Side-chain edits in an antibody Fv against an HTH cro/C1-type domain-containing protein

The starting design is an antibody Fv modelled against an HTH cro/C1-type domain-containing protein, where it sits across a largely helical surface and the adjoining loops. The structures and effects on binding described here are a prediction model's presumably reasonable guesses, and none is measured.

Target sequence: MTTKKKLPPIHPGEILRGEFMEPLELSANALARELGVTPTRVNEIANCKRNITADTALRLGRYFGTSAAFWMNLQQQFDIETAEDQLGDALAHIHPRAA

Starting design: VH: QVQLVQSGAEVKKPGASVKVSCKGSGYTFTKYYIHWVRQAPGQRLEWIGEIDPEDGETKYNQKFKGRVTLTVDISASTAYMELSSLRSEDTAVYYCARRFGKGRYLTALDIWGQGTLVTVSS VL: DVVMTQSPLSLPVTPGEPASISCRSSQSAEERLAFLGINWYLQKPGQSPQLLIYGAEMRYSGVPDRFSGSGSGTDFTLKISRVEAEDVGVYYCMQGFQLPLTFGQGTKVEIK

Binder residues carry the prefix H: or L: for the heavy or light chain, and residues without a prefix belong to the target. Numbering runs sequentially along each chain and follows no antibody scheme.

In CDR-H3, the backbones of H:R104, H:Y105 and H:L106 hydrogen-bond to target E19, while H:Y105 also rests against I10 and I15, and H:L106 against F20. From the light chain, L:L33, L:F35, L:L36 and L:M58 together cover a hydrophobic surface formed by I10, I15, F20, F70 and L74. Among the polar contacts, H:K31 forms a salt bridge with E25, L:R32 forms one with E81, and L:E57 hydrogen-bonds to S67. Each step modifies the best design so far and is compared with it.

Step 1, H:R104V + L:E31M, leaves predicted binding about the same and is not kept. H:V104 retains the hydrogen bond to E19, which comes from the backbone and so need not depend on arginine. L:E31 only grazes L7, and methionine finds no lasting contact in its place.

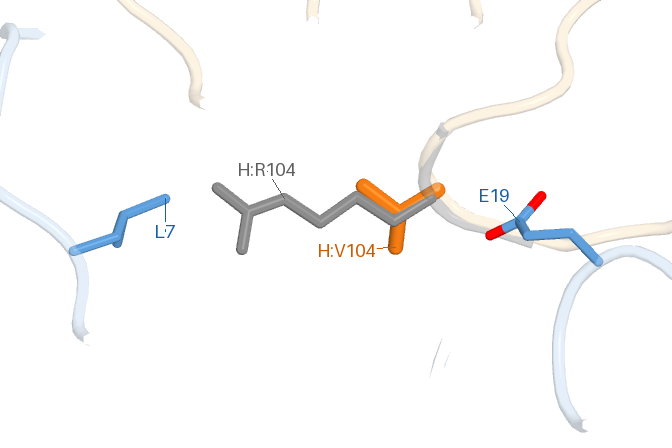
H:R104V is shown with target L7 and E19, with the old side chain in gray, the new one in orange and target residues in blue. These views use one predicted model apiece and draw its polar contacts as dashes; the discussion ignores those that don't recur across predictions.

Step 2 makes L:E30S, which is expected neither to help nor to hurt. Neither glutamate nor serine holds a contact with the target. Nearby, L:R32 stops packing against E81 and L:L36 against I15, at no evident cost. The starting design stays in place.

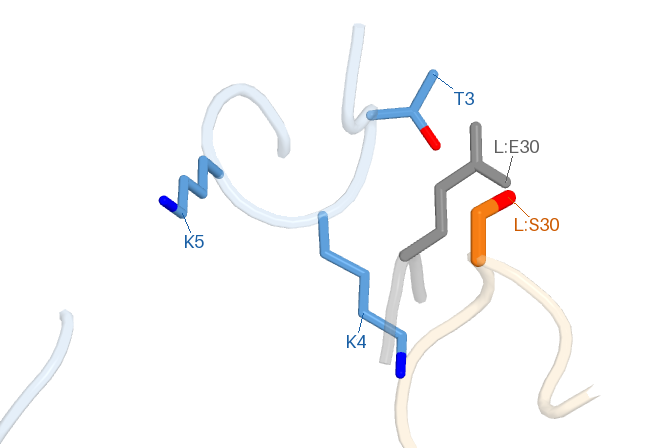
L:E30S is shown with target T3, K4 and K5.

Step 3, H:F100W + H:L106Y, is predicted to diminish binding sharply. Beforehand, H:F100 merely brushes E19 and P23, whereas H:L106 lies against E19 and F20 and bonds to E19 through its backbone. The variant cannot be placed reliably on the target, so its new contacts are unknown. Tyrosine may crowd the space that leucine fills, but this pair alone cannot assign the blame. Both edits are dropped.

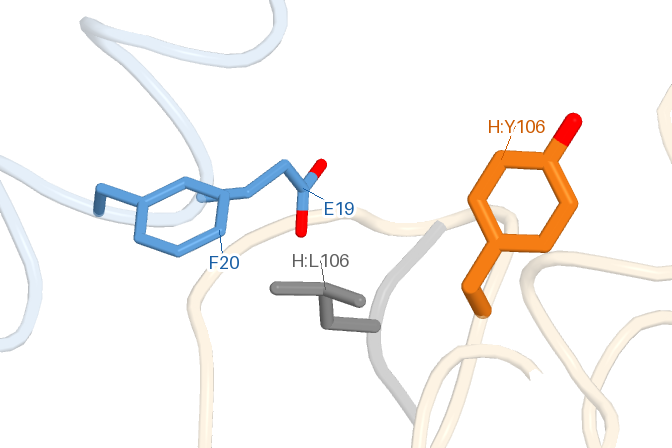
H:L106Y is laid onto the earlier design's pose beside target E19 and F20.

In step 4, H:Y105K + L:R32E is strongly disfavored by the calculation and is set aside. Again there is no trustworthy pose, so any explanation rests on the old contacts. Lysine removes an aromatic ring from the hydrophobic I10 and I15. Glutamate replaces an arginine that lies against P9 and I10, bonds to the L7 backbone and pairs with E81, potentially turning that attraction into repulsion. Either edit, or both, could be responsible.

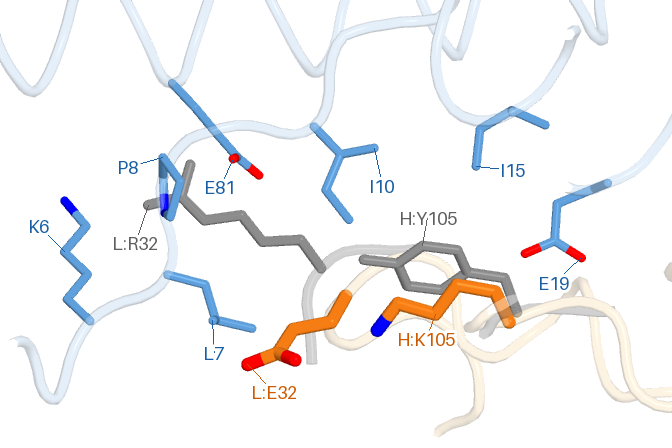
L:R32E and H:Y105K are shown among target residues including L7, I10, I15, E19 and E81.

Step 5 tries L:E30I, with no appreciable change in predicted binding. Like the glutamate it replaces, isoleucine does not engage the target, although L:F35 loses its contact with F70. Acidic, small polar and hydrophobic side chains thus fare alike here in the starting design, and the edit is not retained.

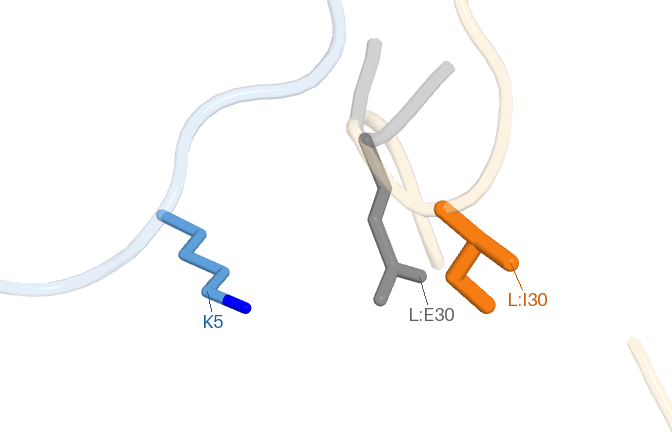
L:E30I is shown with target K5.

Step 6, H:L106W, is expected to hurt binding and is rejected. Leucine's fit against E19 and F20 gives way to a complex whose arrangement is uncertain. Because this edit comes alone, the loss belongs to this position. Together with step 3, it suggests that a large aromatic ring is hard to accommodate where the loop's backbone must approach E19.

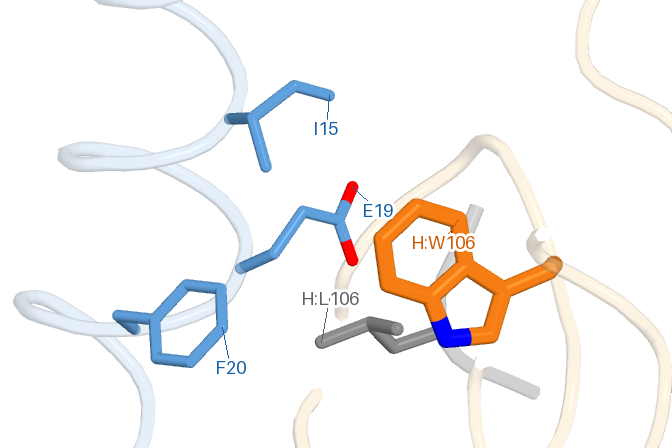
H:L106W is overlaid on the earlier design's pose with target I15, E19 and F20.

Step 7 introduces H:K31R, which the calculation treats as roughly neutral. Arginine preserves the salt bridge to E25, adds packing against that residue and hydrogen-bonds to the E22 backbone. Elsewhere, L:R32 loses its bond to the L7 backbone. Extra contacts at one site need not improve the whole design, and lysine stays.

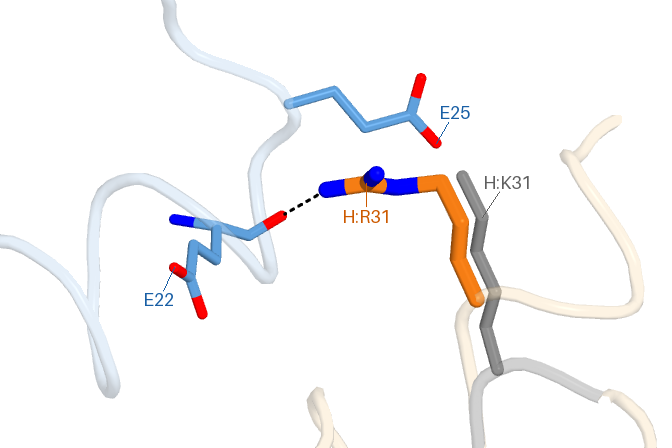
H:K31R is shown with target E22 and E25.

In step 8, L:R32H + L:M58N has little net effect on predicted binding. Histidine gives up the E81 salt bridge and the L7 backbone bond but settles against L7, I10 and Q77. Asparagine keeps methionine's contact with T66 while losing F20 and F70, and the bridge from H:K31 to E25 also disappears. These salt bridges therefore look dispensable, though one edit could be offsetting the other. Neither is carried forward.

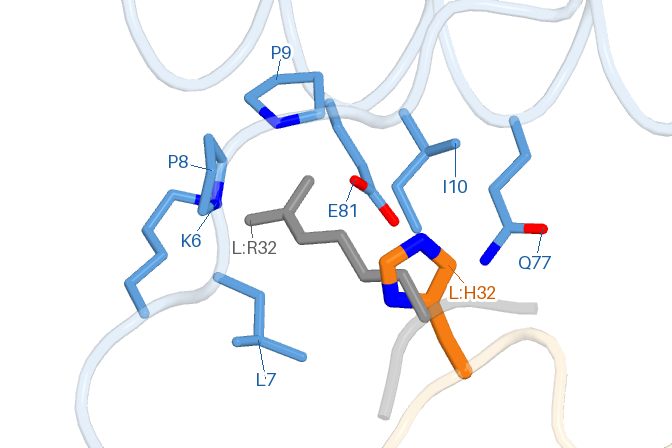
L:R32H is shown with target K6 through I10, Q77 and E81.

Step 9, L:M58I, is predicted to boost binding and gives a new best design so far. Isoleucine touches F20, T66 and F70 just as methionine does, so its partners do not explain the gain. A branched, less flexible side chain may sit more firmly on this mostly nonpolar patch. Its neighbor L:E57 also gains a hydrogen bond to the S67 backbone, while L:R32 loses its bond to the L7 backbone.

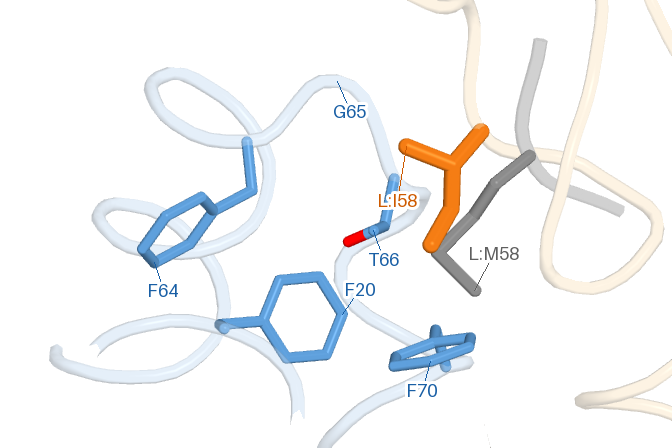
L:M58I is shown with target F20, F64, G65, T66 and F70.

Step 10, H:F100R + L:F35W, is strongly favored by the calculation, and both edits are kept. H:F100, which by now rests on P23 and L24, gives way to an arginine that hydrogen-bonds to the E19 backbone. The larger ring of L:W35 keeps F70 and extends to L74, plausibly burying more hydrophobic surface. Elsewhere, L:E30 gains a backbone hydrogen bond to Q77, L:R32 parts from E81, and L:E57 loses its bond to the S67 backbone. Neither edit is tested alone, so the credit cannot be divided.

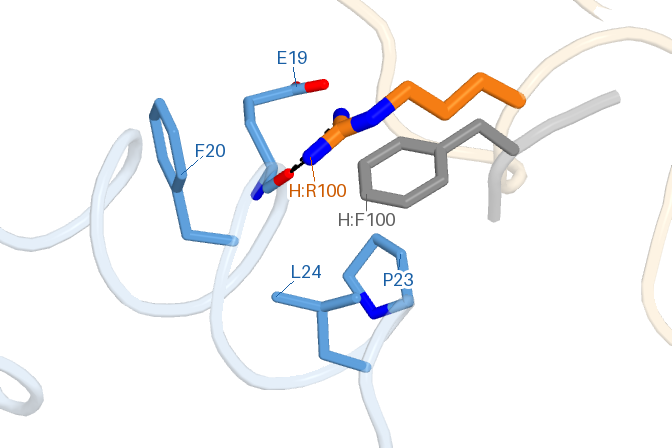
H:F100R is shown with target E19, F20, P23 and L24.

Step 11 makes L:E57S, and predicted binding holds about level. Glutamate lies against F70, which the shorter serine scarcely reaches, while L:W35 picks up a hydrogen bond to Q77. The two changes may balance, or both may matter little. The best design so far keeps its glutamate.

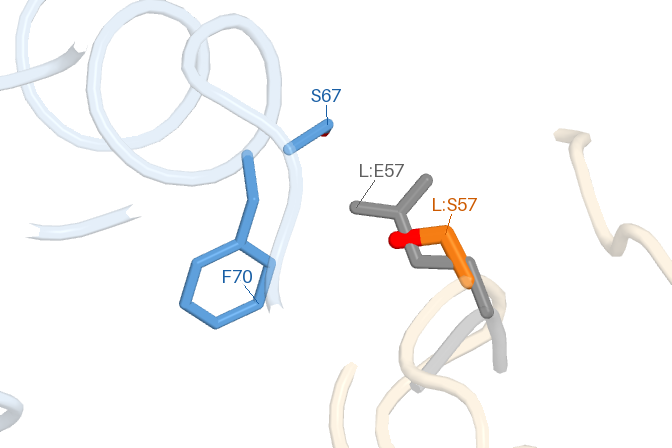
L:E57S is shown with target S67 and F70.

In step 12, H:G101F + H:Y105F is expected to hurt binding badly and is discarded. The contacts offer little explanation: H:F101 packs against P23, which glycine only skims, and H:F105 keeps tyrosine's contacts with I10, I15 and E19. The visible loss is the bond from H:R100 to the E19 backbone. Glycine may permit a loop shape that phenylalanine strains, or the tyrosine hydroxyl may matter in a way these contacts miss.

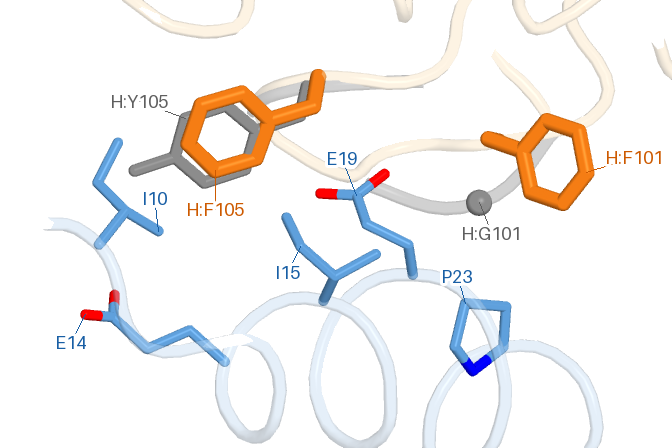
H:Y105F and H:G101F are shown with target I10, E14, I15, E19 and P23.

Step 13, H:Y32K, is expected to help and joins the best design so far. Tyrosine makes only glancing contact with P23, whereas lysine donates a hydrogen bond to its backbone. A flexible chain ending in an amine probably reaches that carbonyl more easily than a rigid ring does. The gain comes even though H:K31 loses its salt bridge with E25 and L:E30 its bond to Q77.

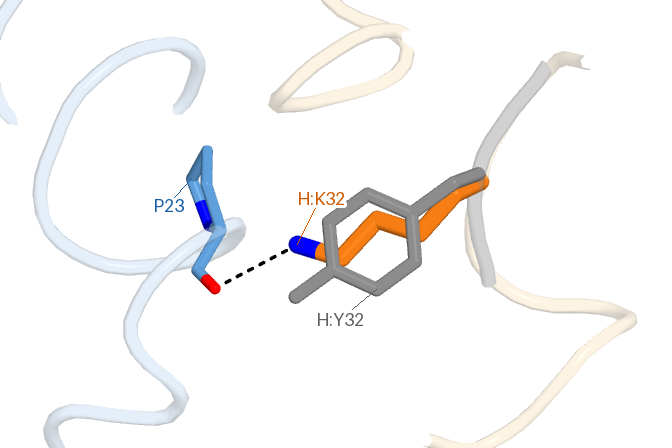
H:Y32K is shown with target P23.

Step 14, H:R100W + L:E30D, is favored by the calculation, and both edits are carried forward. Tryptophan keeps a hydrogen bond to the E19 backbone and packs against P23 and L24, combining what arginine and phenylalanine each offer. This suits an indole, which has both a broad face and an NH donor. L:D30, like the glutamate before it, hardly meets Q77. The contacts point to tryptophan as the likelier contributor, but no variant isolates it. Its presence here also makes H:L106Y the stronger suspect in step 3, although the surrounding design differs.

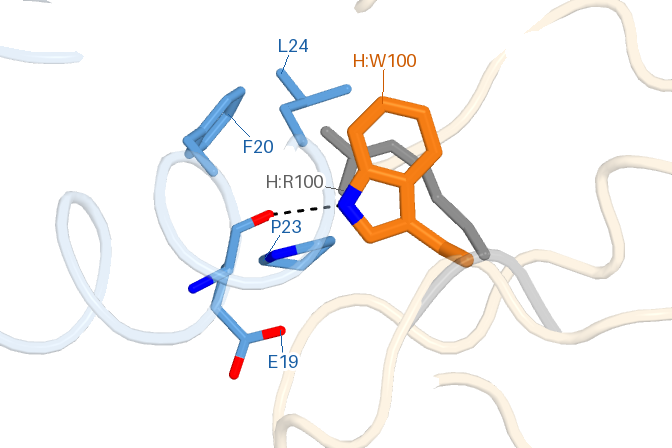
H:R100W is shown with target E19, F20, P23 and L24.

Step 15, L:R32V, is predicted to diminish binding greatly and is not kept. Arginine at this stage lies along L7 and I10 and hydrogen-bonds to the P8 backbone, while valine touches Q77 and E81 instead. Renewed contacts from L:E57 to S67 and from L:I58 to F20 do not make up the difference. Since the tolerated histidine of step 8 also reaches L7 and I10, a hold on this target loop may be what the short valine lacks.

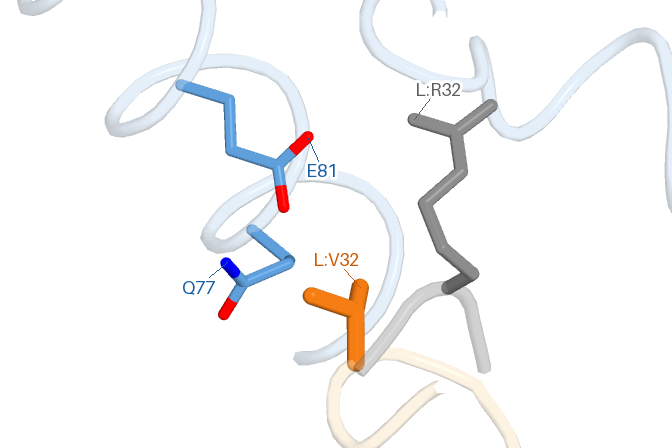
L:R32V is shown with target Q77 and E81, with the old binder laid onto the new pose.

The best design overall comes from step 14 and differs from the start by H:Y32K + H:F100W + L:E30D + L:F35W + L:M58I. The calculation favors it over the start by a wide margin, and its interface is predicted with confidence.

Final design: VH: QVQLVQSGAEVKKPGASVKVSCKGSGYTFTKKYIHWVRQAPGQRLEWIGEIDPEDGETKYNQKFKGRVTLTVDISASTAYMELSSLRSEDTAVYYCARRWGKGRYLTALDIWGQGTLVTVSS VL: DVVMTQSPLSLPVTPGEPASISCRSSQSADERLAWLGINWYLQKPGQSPQLLIYGAEIRYSGVPDRFSGSGSGTDFTLKISRVEAEDVGVYYCMQGFQLPLTFGQGTKVEIK

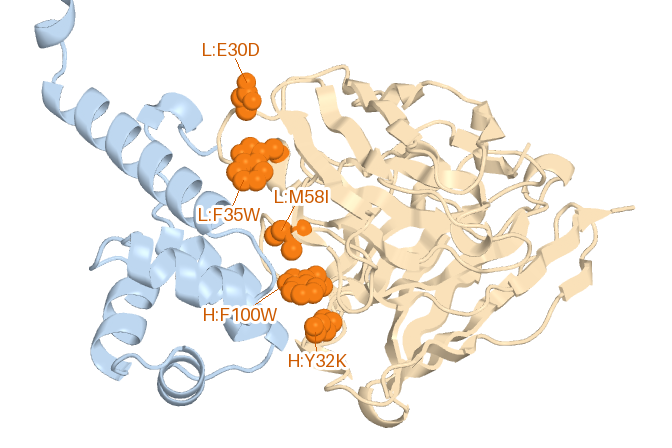
The final complex is shown with the target in pale blue, the binder in pale orange and the side chains that differ from the start as orange spheres.

Against this target, the predictions favor a CDR-H3 whose backbone at H:104 to H:106 hydrogen-bonds to E19, with tyrosine at H:105 over I10 and I15 and leucine at H:106 against F20. Around P23 and L24, they favor lysine at H:32 and, less certainly, a tryptophan at H:100 that both packs and donates a hydrogen bond. In the light chain, the preferred design covers I15, F70 and L74 with leucines at L:33 and L:36, tryptophan at L:35 and isoleucine at L:58. At L:32 it needs a side chain that engages the L7 to I10 loop, as arginine does. The side chains tried at H:31, H:104, L:31 and L:57, and those tested alone at L:30, make little difference, and the salt bridges to E25 and E81 appear optional. The predictions argue against large aromatics at H:106 and valine at L:32 and, on the evidence of paired edits only, against an acid at L:32 or replacing H:G101 or H:Y105.